# Side-chain preferences at an antibody interface with a GNAT family acetyltransferase

The target is a GNAT family acetyltransferase from a Lachnospiraceae bacterium, possibly a single domain of it: MIQTDMLHRPNLNYIKKERFTGSLNGLRYAIYKEVRDEEHTVLMACSYPEPFCFEKTPEEQKKYKEFEFSEEGLNEAINWLGSEE

The starting binder is an antibody Fv: VH: DVQLQESGPSLVKPSQTLSLTCSVTGDSISNNYWSWIRKFPGNRLEYMGFVIYNGLTHYNPSLKSRISITRDTSKNQYYLDLNSVTTEDTATYYCANRGIAYWGQGTLVTVSA VL: DIVLTQSPATLSVTPGNSVSLSCRASQSVDSYLHWYQQKSHESPRLLIKYATQSVSGIPSRFSGSGSGTDFTLSINSVETEDFGMYFCQQDDGPHPTFGGGTKLEIK

Structure prediction before any mutation:
Amino acid sequence: MIQTDMLHRPNLNYIKKERFTGSLNGLRYAIYKEVRDEEHTVLMACSYPEPFCFEKTPEEQKKYKEFEFSEEGLNEAINWLGSEE
Amino acid sequence: DVQLQESGPSLVKPSQTLSLTCSVTGDSISNNYWSWIRKFPGNRLEYMGFVIYNGLTHYNPSLKSRISITRDTSKNQYYLDLNSVTTEDTATYYCANRGIAYWGQGTLVTVSA
Amino acid sequence: DIVLTQSPATLSVTPGNSVSLSCRASQSVDSYLHWYQQKSHESPRLLIKYATQSVSGIPSRFSGSGSGTDFTLSINSVETEDFGMYFCQQDDGPHPTFGGGTKLEIK
């Protein structure tokens, strides 16, 4: 759970510019901005297996979920990634 | 109040793995963000990585191939492993709560042949 | 990486006088800039969060200002207990980075 008194956490200001990546239990994850059409923006979360980075991992191995581009959506994305196997 | 205590060897030989423990009391490591930071001789500070309340980790890209942060929730401890160390890894190592807000006491690790 | 440049490297002050410490970022970090104090043989202590926000338990003589790329930590009427190192730290990028520090010492 993200709290406002935490220093250094995934933050939307960074994520709107670049993918935020890391790992969990032998899996990797990415959180990033996805622009739909006409300025509709969503927050994407992706989990994928080792050993390759996001770009080099085959698409069939990636699991995606879409969230609202907001602090609430970011918290939901983090929790969803923690629930993946 | 939350307390953090670093422990582990004070001397490690080059090419070995540096392994440290952060023991936490006063809060569960299944809450918050828990970090490792190091301070080199000459006062340069470097963020190493964190593990968050659900086990997700994030690492400084400069350390990504060598670092692992793990935890044992039953012991309320989290760990730093840094592989293939050199003398340049000599530093004081700190664990921290709430990301990097509140730091432990620090432990000096010297890497020397 | 976002580089934080602190100046001066060393600042000599007589207790009772006021000082300002500078931190400049290589790119905007918005308000994601924090200040720490580290005295000899102690761990860093958070002084100011998010550029200007007070931290519980920190004396009111410490204050922060700035946003974007230019930040200042002000100490009004320095006390003998304030001597030590001061670091700024940004939290806007994918990982935090720290400034090189300013040593505050007695004149």

Numbering runs sequentially along each chain and follows no antibody convention. All binding outcomes are predictions, drawn from complexes that are themselves modeled rather than measured.

The site centers on a loop near the target's N-terminus, where Leu7 and His8 meet both antibody chains. On one side, light-chain CDR3 reaches the target's helical residues Asn13 and Tyr14. On the other, heavy-chain CDR2 covers the target's strand residues Ser23, Leu24 and Tyr29 and the helix bearing Ile78 and Leu81. Each design is made from, and compared with, the best so far, called the template.

## Target His8 and the neighboring hydrophobic patch

The first design has heavy-chain leucine in place of Phe50, which rests against target His8, and heavy-chain glutamate in place of Leu56, which contacts target Leu24, Tyr29 and Leu81. It underperforms the starting template in silico and yields no reliable pose. A carboxylate probably suits this hydrophobic patch poorly, although losing the aromatic ring may also matter.

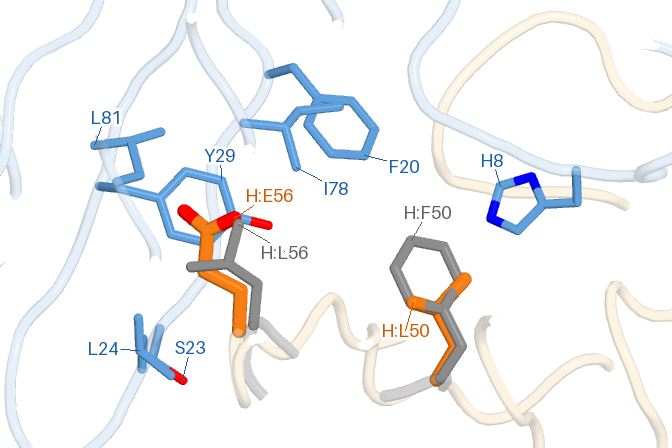
Heavy-chain Glu56 and Leu50 are overlaid on the template's pose near target His8, Tyr29 and Leu81, with old side chains gray, new ones orange and target residues blue. Throughout, dashed lines are the polar contacts of just the one model drawn; the discussion ignores those that don't recur across predictions.

The next design combines heavy-chain arginine in place of Phe50 with light-chain tryptophan in place of Asp30 and glutamate in place of Asp91. Light-chain Asp30 grazes target Asn13, while light-chain Asp91 hydrogen-bonds to target Asn11 and His8, the latter also touched by heavy-chain Phe50. The combination underperforms in silico. Its placement is uncertain, but longer charged side chains may crowd the histidine.

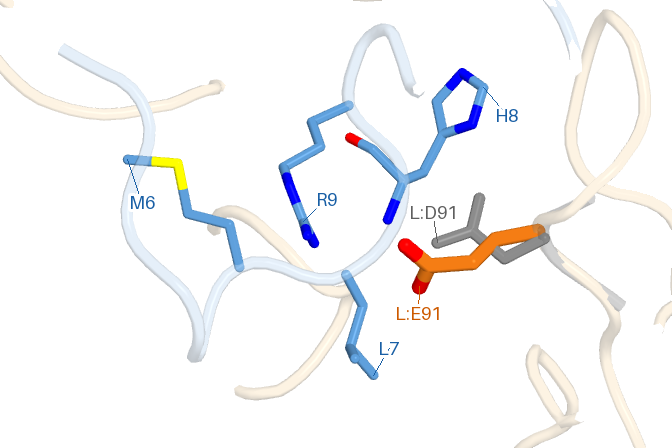
Light-chain glutamate in place of Asp91 is overlaid on the template's pose beside target Leu7, His8 and Arg9.

Heavy-chain lysine in place of Tyr53 and phenylalanine in place of Leu56 come with light-chain glycine in place of Pro94. The tyrosine hydrogen-bonds to target Asn75 and Asn79, the leucine covers the hydrophobic patch, and the proline touches target Tyr14. In silico, this design underperforms the template. No dependable pose emerges, so the loss cannot be traced to any one contact.

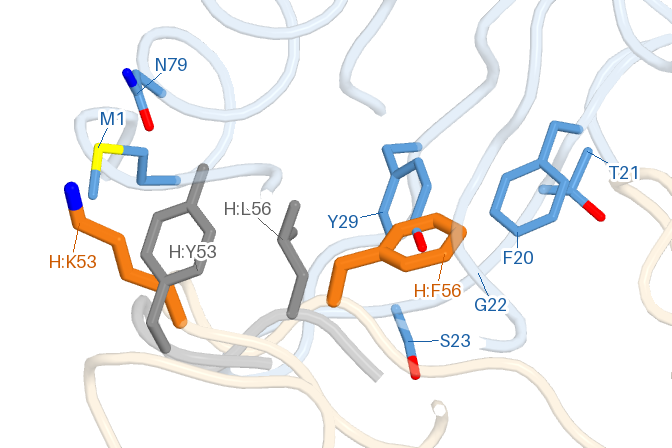
Heavy-chain Phe56 and Lys53 are overlaid on the template's pose near target Phe20, Tyr29 and Asn79.

## Light-chain CDR3 and the surrounding loops

Light-chain aspartate in place of Pro94, the neighbor of target Tyr14, is then tested alone. It outperforms the starting design in silico and becomes the template. The aspartate still lies against that tyrosine, while heavy-chain Thr57 loses its bond to the side chain of target Ser23. These contacts do not explain the gain, though a polar residue or a less constrained backbone may suit the loop.

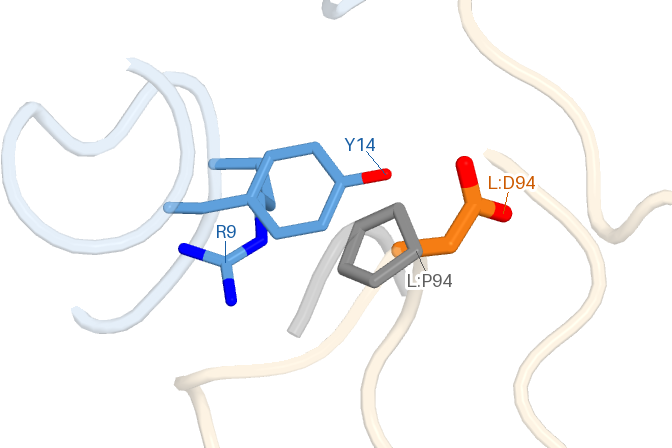
Light-chain aspartate in place of Pro94 appears with target Arg9 and Tyr14.

Another design pairs heavy-chain glycine in place of Leu56, on the hydrophobic patch, with light-chain tyrosine in place of Asp91, whose backbone now bonds to target Arg9 and Asn11. It underperforms by a wide margin in silico and cannot be placed with confidence. Glycine presumably leaves the patch uncovered, and tyrosine may be too bulky beside the target loop.

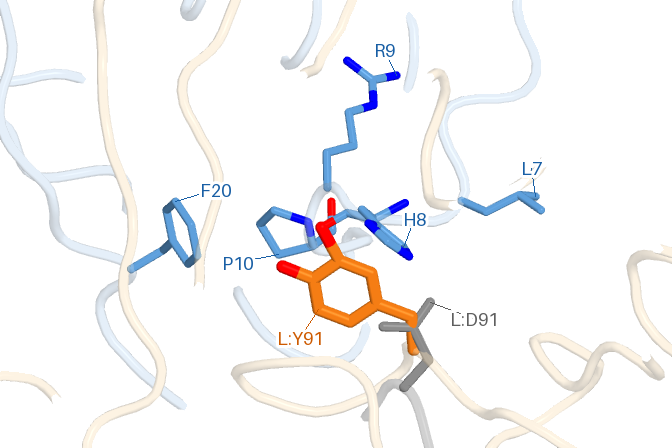
Light-chain tyrosine in place of Asp91 is shown near target His8, Arg9 and Pro10.

Heavy-chain arginine in place of Thr57 and phenylalanine in place of Ile100 accompany light-chain alanine in place of Gly93. The threonine hydrogen-bonds to target Ser23 and Tyr29, the isoleucine skims target Leu7, and the glycine backbone bonds to target Arg9. The result underperforms in silico. Arginine keeps the bonds made by the threonine's backbone and reaches target Asn25, but phenylalanine finds no stable partner and alanine loses the Arg9 bond. Heavy-chain Ala101 also parts from target Leu7, and light-chain Asp94 from target Tyr14, suggesting that added bulk unsettles the CDR3 loops.

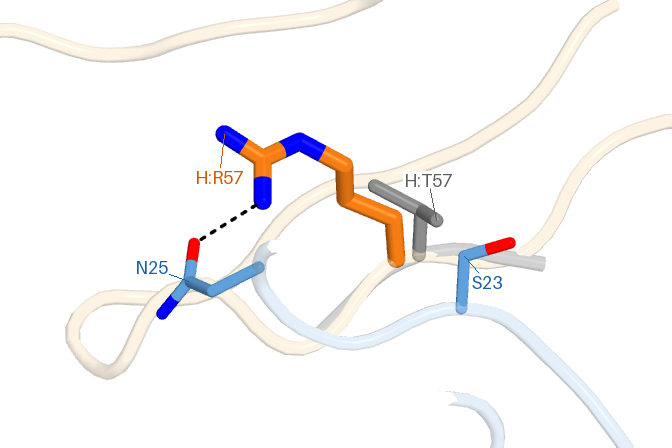
Heavy-chain arginine in place of Thr57 appears with target Ser23 and Asn25.

A design confined to the light chain has serine in place of Tyr50, tryptophan in place of Asp91 and tyrosine in place of Asp92. On the target, the old residues respectively engage Met6 and Leu7, Arg9 and Asn11, and Asn13 and Lys17, the last through a salt bridge. It underperforms heavily in silico, with no trustworthy pose. Removing the ring beside target Leu7 and crowding CDR3 with aromatics are both plausible causes.

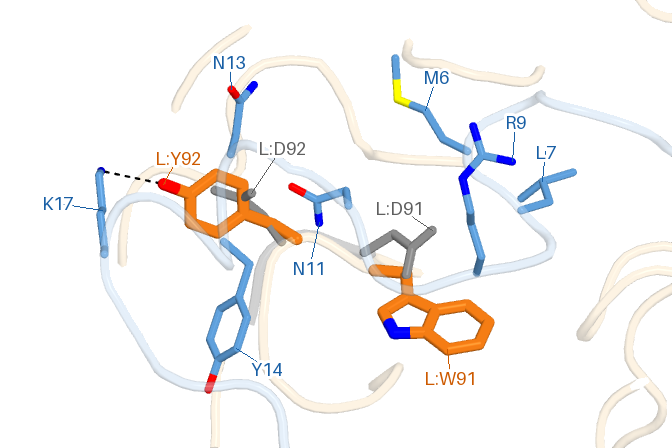
Light-chain Trp91 and Tyr92 are shown with target Arg9, Asn11, Asn13 and Lys17.

## The heavy chain against the N-terminal loop

Heavy-chain asparagine in place of Arg98 alters a CDR3 residue that forms a salt bridge with target Asp5 and a backbone bond with target Leu7. The design matches the template in silico and is not retained. Asparagine instead touches target Met6, and heavy-chain Tyr53 gains contact with target Ile2. The salt bridge therefore seems replaceable.

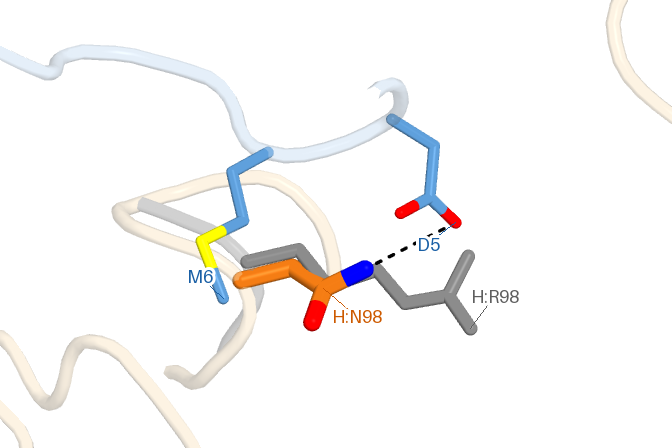
Heavy-chain asparagine in place of Arg98 appears beside target Asp5 and Met6.

The same edit returns with heavy-chain tryptophan in place of Tyr33, a CDR1 residue touching target Met6 and His8, and light-chain asparagine in place of Asp92, the partner of target Asn13 and Lys17. Together they outperform the template in silico, and all three are carried forward. Tryptophan spans target Met6, Arg9, Pro10 and Ile78. Heavy-chain Asn98 bonds to the backbone of target Leu7 and His8, and light-chain Asn92 to target Asn11. The larger ring may help by bridging loop and helix, but no design isolates it.

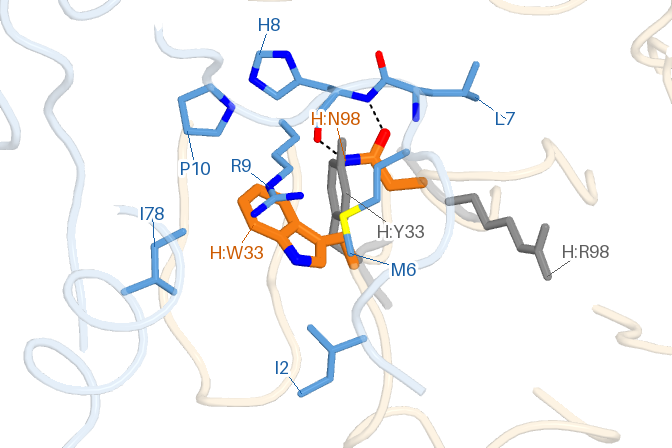
Heavy-chain Trp33 and Asn98 are shown with target Met6, His8, Pro10 and Ile78.

## Heavy-chain CDR2 along the strands and helix

Heavy-chain lysine in place of Tyr53 and phenylalanine in place of Leu56 are now tried as a pair. Here the tyrosine bonds to target Asn79, and the leucine contacts target Tyr29 and Leu81. In silico, the pair underperforms markedly. The binder shifts, lysine makes no lasting contact, and phenylalanine lies against target Phe20, Gly22 and Tyr29. Heavy-chain contacts with target Met6, His8 and Ile78 are lost, suggesting that a poor local fit disturbs the wider interface.

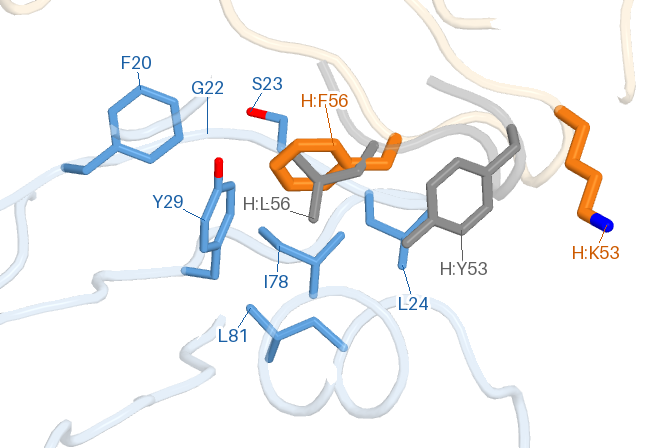
Heavy-chain Phe56 and Lys53 appear with target Phe20, Gly22, Tyr29 and Leu81.

The following design has heavy-chain methionine in place of Ile52, which only brushes target Ile78, and light-chain asparagine in place of Asp94, which contacts target Tyr14. It performs about level with the template in silico and is set aside. Methionine remains peripheral, while asparagine adds a hydrogen bond to that tyrosine. Lost heavy-chain contacts with target Leu7 and Gly82 may offset this bond.

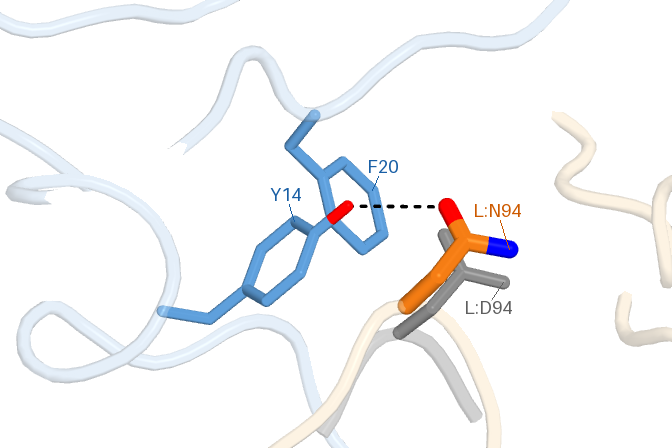
Light-chain asparagine in place of Asp94 is shown with target Tyr14 and Phe20.

Heavy-chain asparagine in place of Thr57 revisits the residue bonded to target Ser23 and Tyr29. Performance in silico is essentially unchanged, and threonine stays. Asparagine preserves those bonds and adds one to the serine's side chain, while heavy-chain Asn98 loses its bond to target Leu7. Backbone pairing probably matters more here than extra side-chain contact.

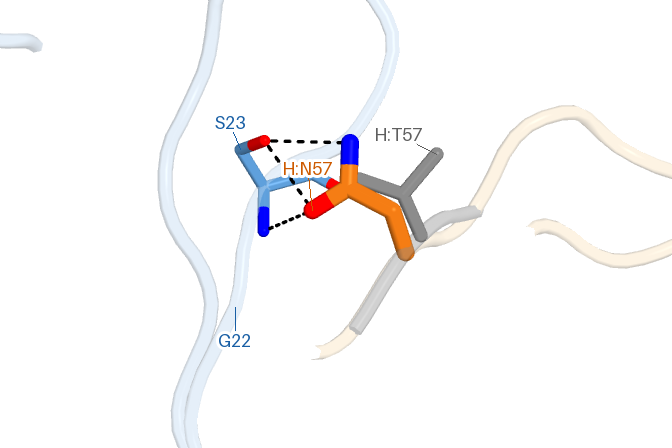
Heavy-chain asparagine in place of Thr57 appears beside target Gly22 and Ser23.

## The light chain against the N-terminal loop

Heavy-chain threonine in place of Ile100 is paired with light-chain phenylalanine in place of Tyr50, in CDR2. In this template the isoleucine has no persistent target contact, and the tyrosine only grazes target Asp5 and Met6. The design outperforms by a large margin in silico and becomes the template. Phenylalanine settles against target Asp5 and Leu7, and light-chain Tyr36 and Gln89 gain hydrogen bonds to target His8. Removing the hydroxyl may let the target loop seat more closely. Threonine makes no consistent contact but could contribute indirectly.

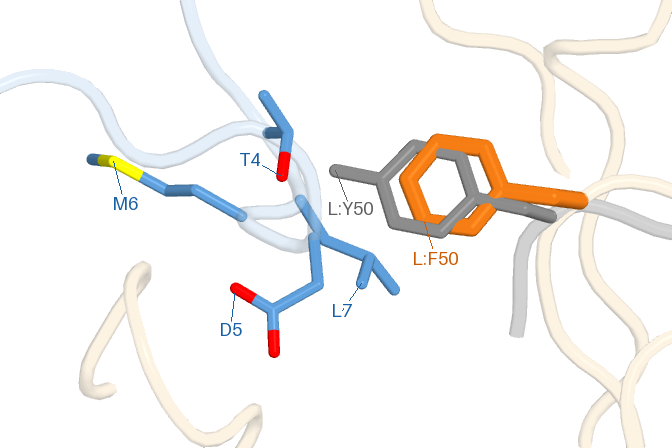
Light-chain phenylalanine in place of Tyr50 is shown with target Asp5, Met6 and Leu7.

Light-chain aspartate in place of Asn92 restores the starting residue at a position now bonded to target Asn11 and Asn13. The design keeps pace with the template in silico, and asparagine remains. Aspartate makes the same contacts, so hydrogen bonding appears more relevant here than charge.

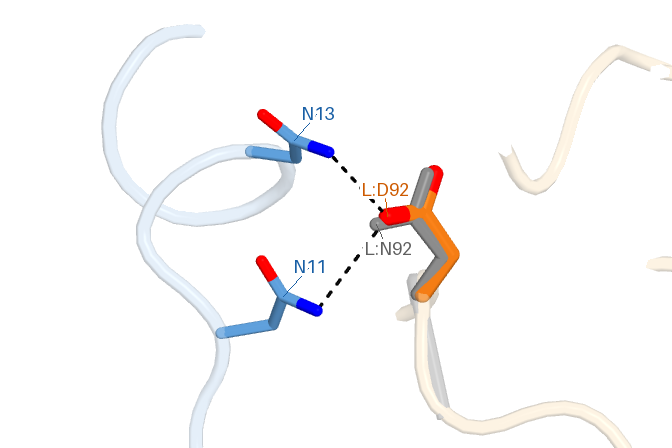
Light-chain aspartate in place of Asn92 appears with target Asn11 and Asn13.

Heavy-chain serine in place of Thr57 and aspartate in place of Asn98 join light-chain leucine in place of Phe50. On the target, the threonine bonds to Ser23 and Tyr29, the asparagine bonds to Leu7 and His8, and the phenylalanine touches Asp5 and Leu7. This design underperforms severely in silico. Serine keeps only the bonds made through its backbone, aspartate scarcely reaches the target loop, and leucine loses steady contact. A looser hold on that loop is a likely cause, though the edits' effects cannot be separated.

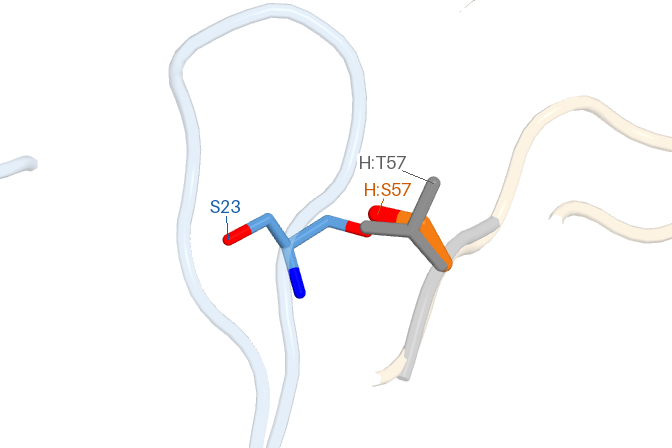
Heavy-chain serine in place of Thr57 is shown beside target Ser23.

## The interface as a whole

The best design carries heavy-chain Trp33, Asn98 and Thr100 with light-chain Phe50, Asn92 and Asp94. It far outperforms the start in silico, and its interface is predicted with confidence.

Its sequence is: VH: DVQLQESGPSLVKPSQTLSLTCSVTGDSISNNWWSWIRKFPGNRLEYMGFVIYNGLTHYNPSLKSRISITRDTSKNQYYLDLNSVTTEDTATYYCANNGTAYWGQGTLVTVSA VL: DIVLTQSPATLSVTPGNSVSLSCRASQSVDSYLHWYQQKSHESPRLLIKFATQSVSGIPSRFSGSGSGTDFTLSINSVETEDFGMYFCQQDNGDHPTFGGGTKLEIK

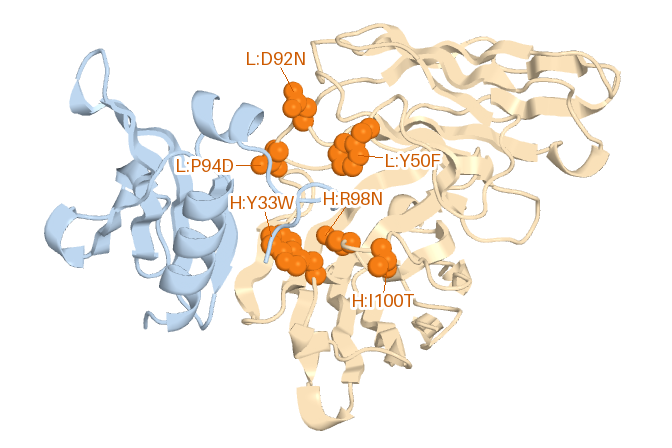
The final complex shows the target in pale blue and the binder in pale orange, with side chains that differ from the start as orange spheres.

The predictions favor a binder that encloses the target's N-terminal loop. Light-chain Phe50, His34 and Leu46 surround target Leu7, while light-chain Tyr36, Gln89 and Asp91 and heavy-chain Asn98 hydrogen-bond to target His8. Tryptophan at heavy-chain 33 and phenylalanine at light-chain 50 appear to supply useful aromatic surface, although each arrives alongside other edits.

On the flanks, the predictions favor keeping heavy-chain Leu56 on the hydrophobic patch, Tyr53 beside the helix, and threonine or asparagine at heavy-chain 57, paired with target Ser23. Either aspartate or asparagine suits light-chain 92 and 94, and neither starting salt bridge seems necessary.

The choices to avoid, all inferred from combined edits, are larger side chains at light-chain 91, loss of the aromatic ring at position 50 of either chain, lysine at heavy-chain 53, aspartate at heavy-chain 98, and glutamate, glycine or phenylalanine at heavy-chain 56.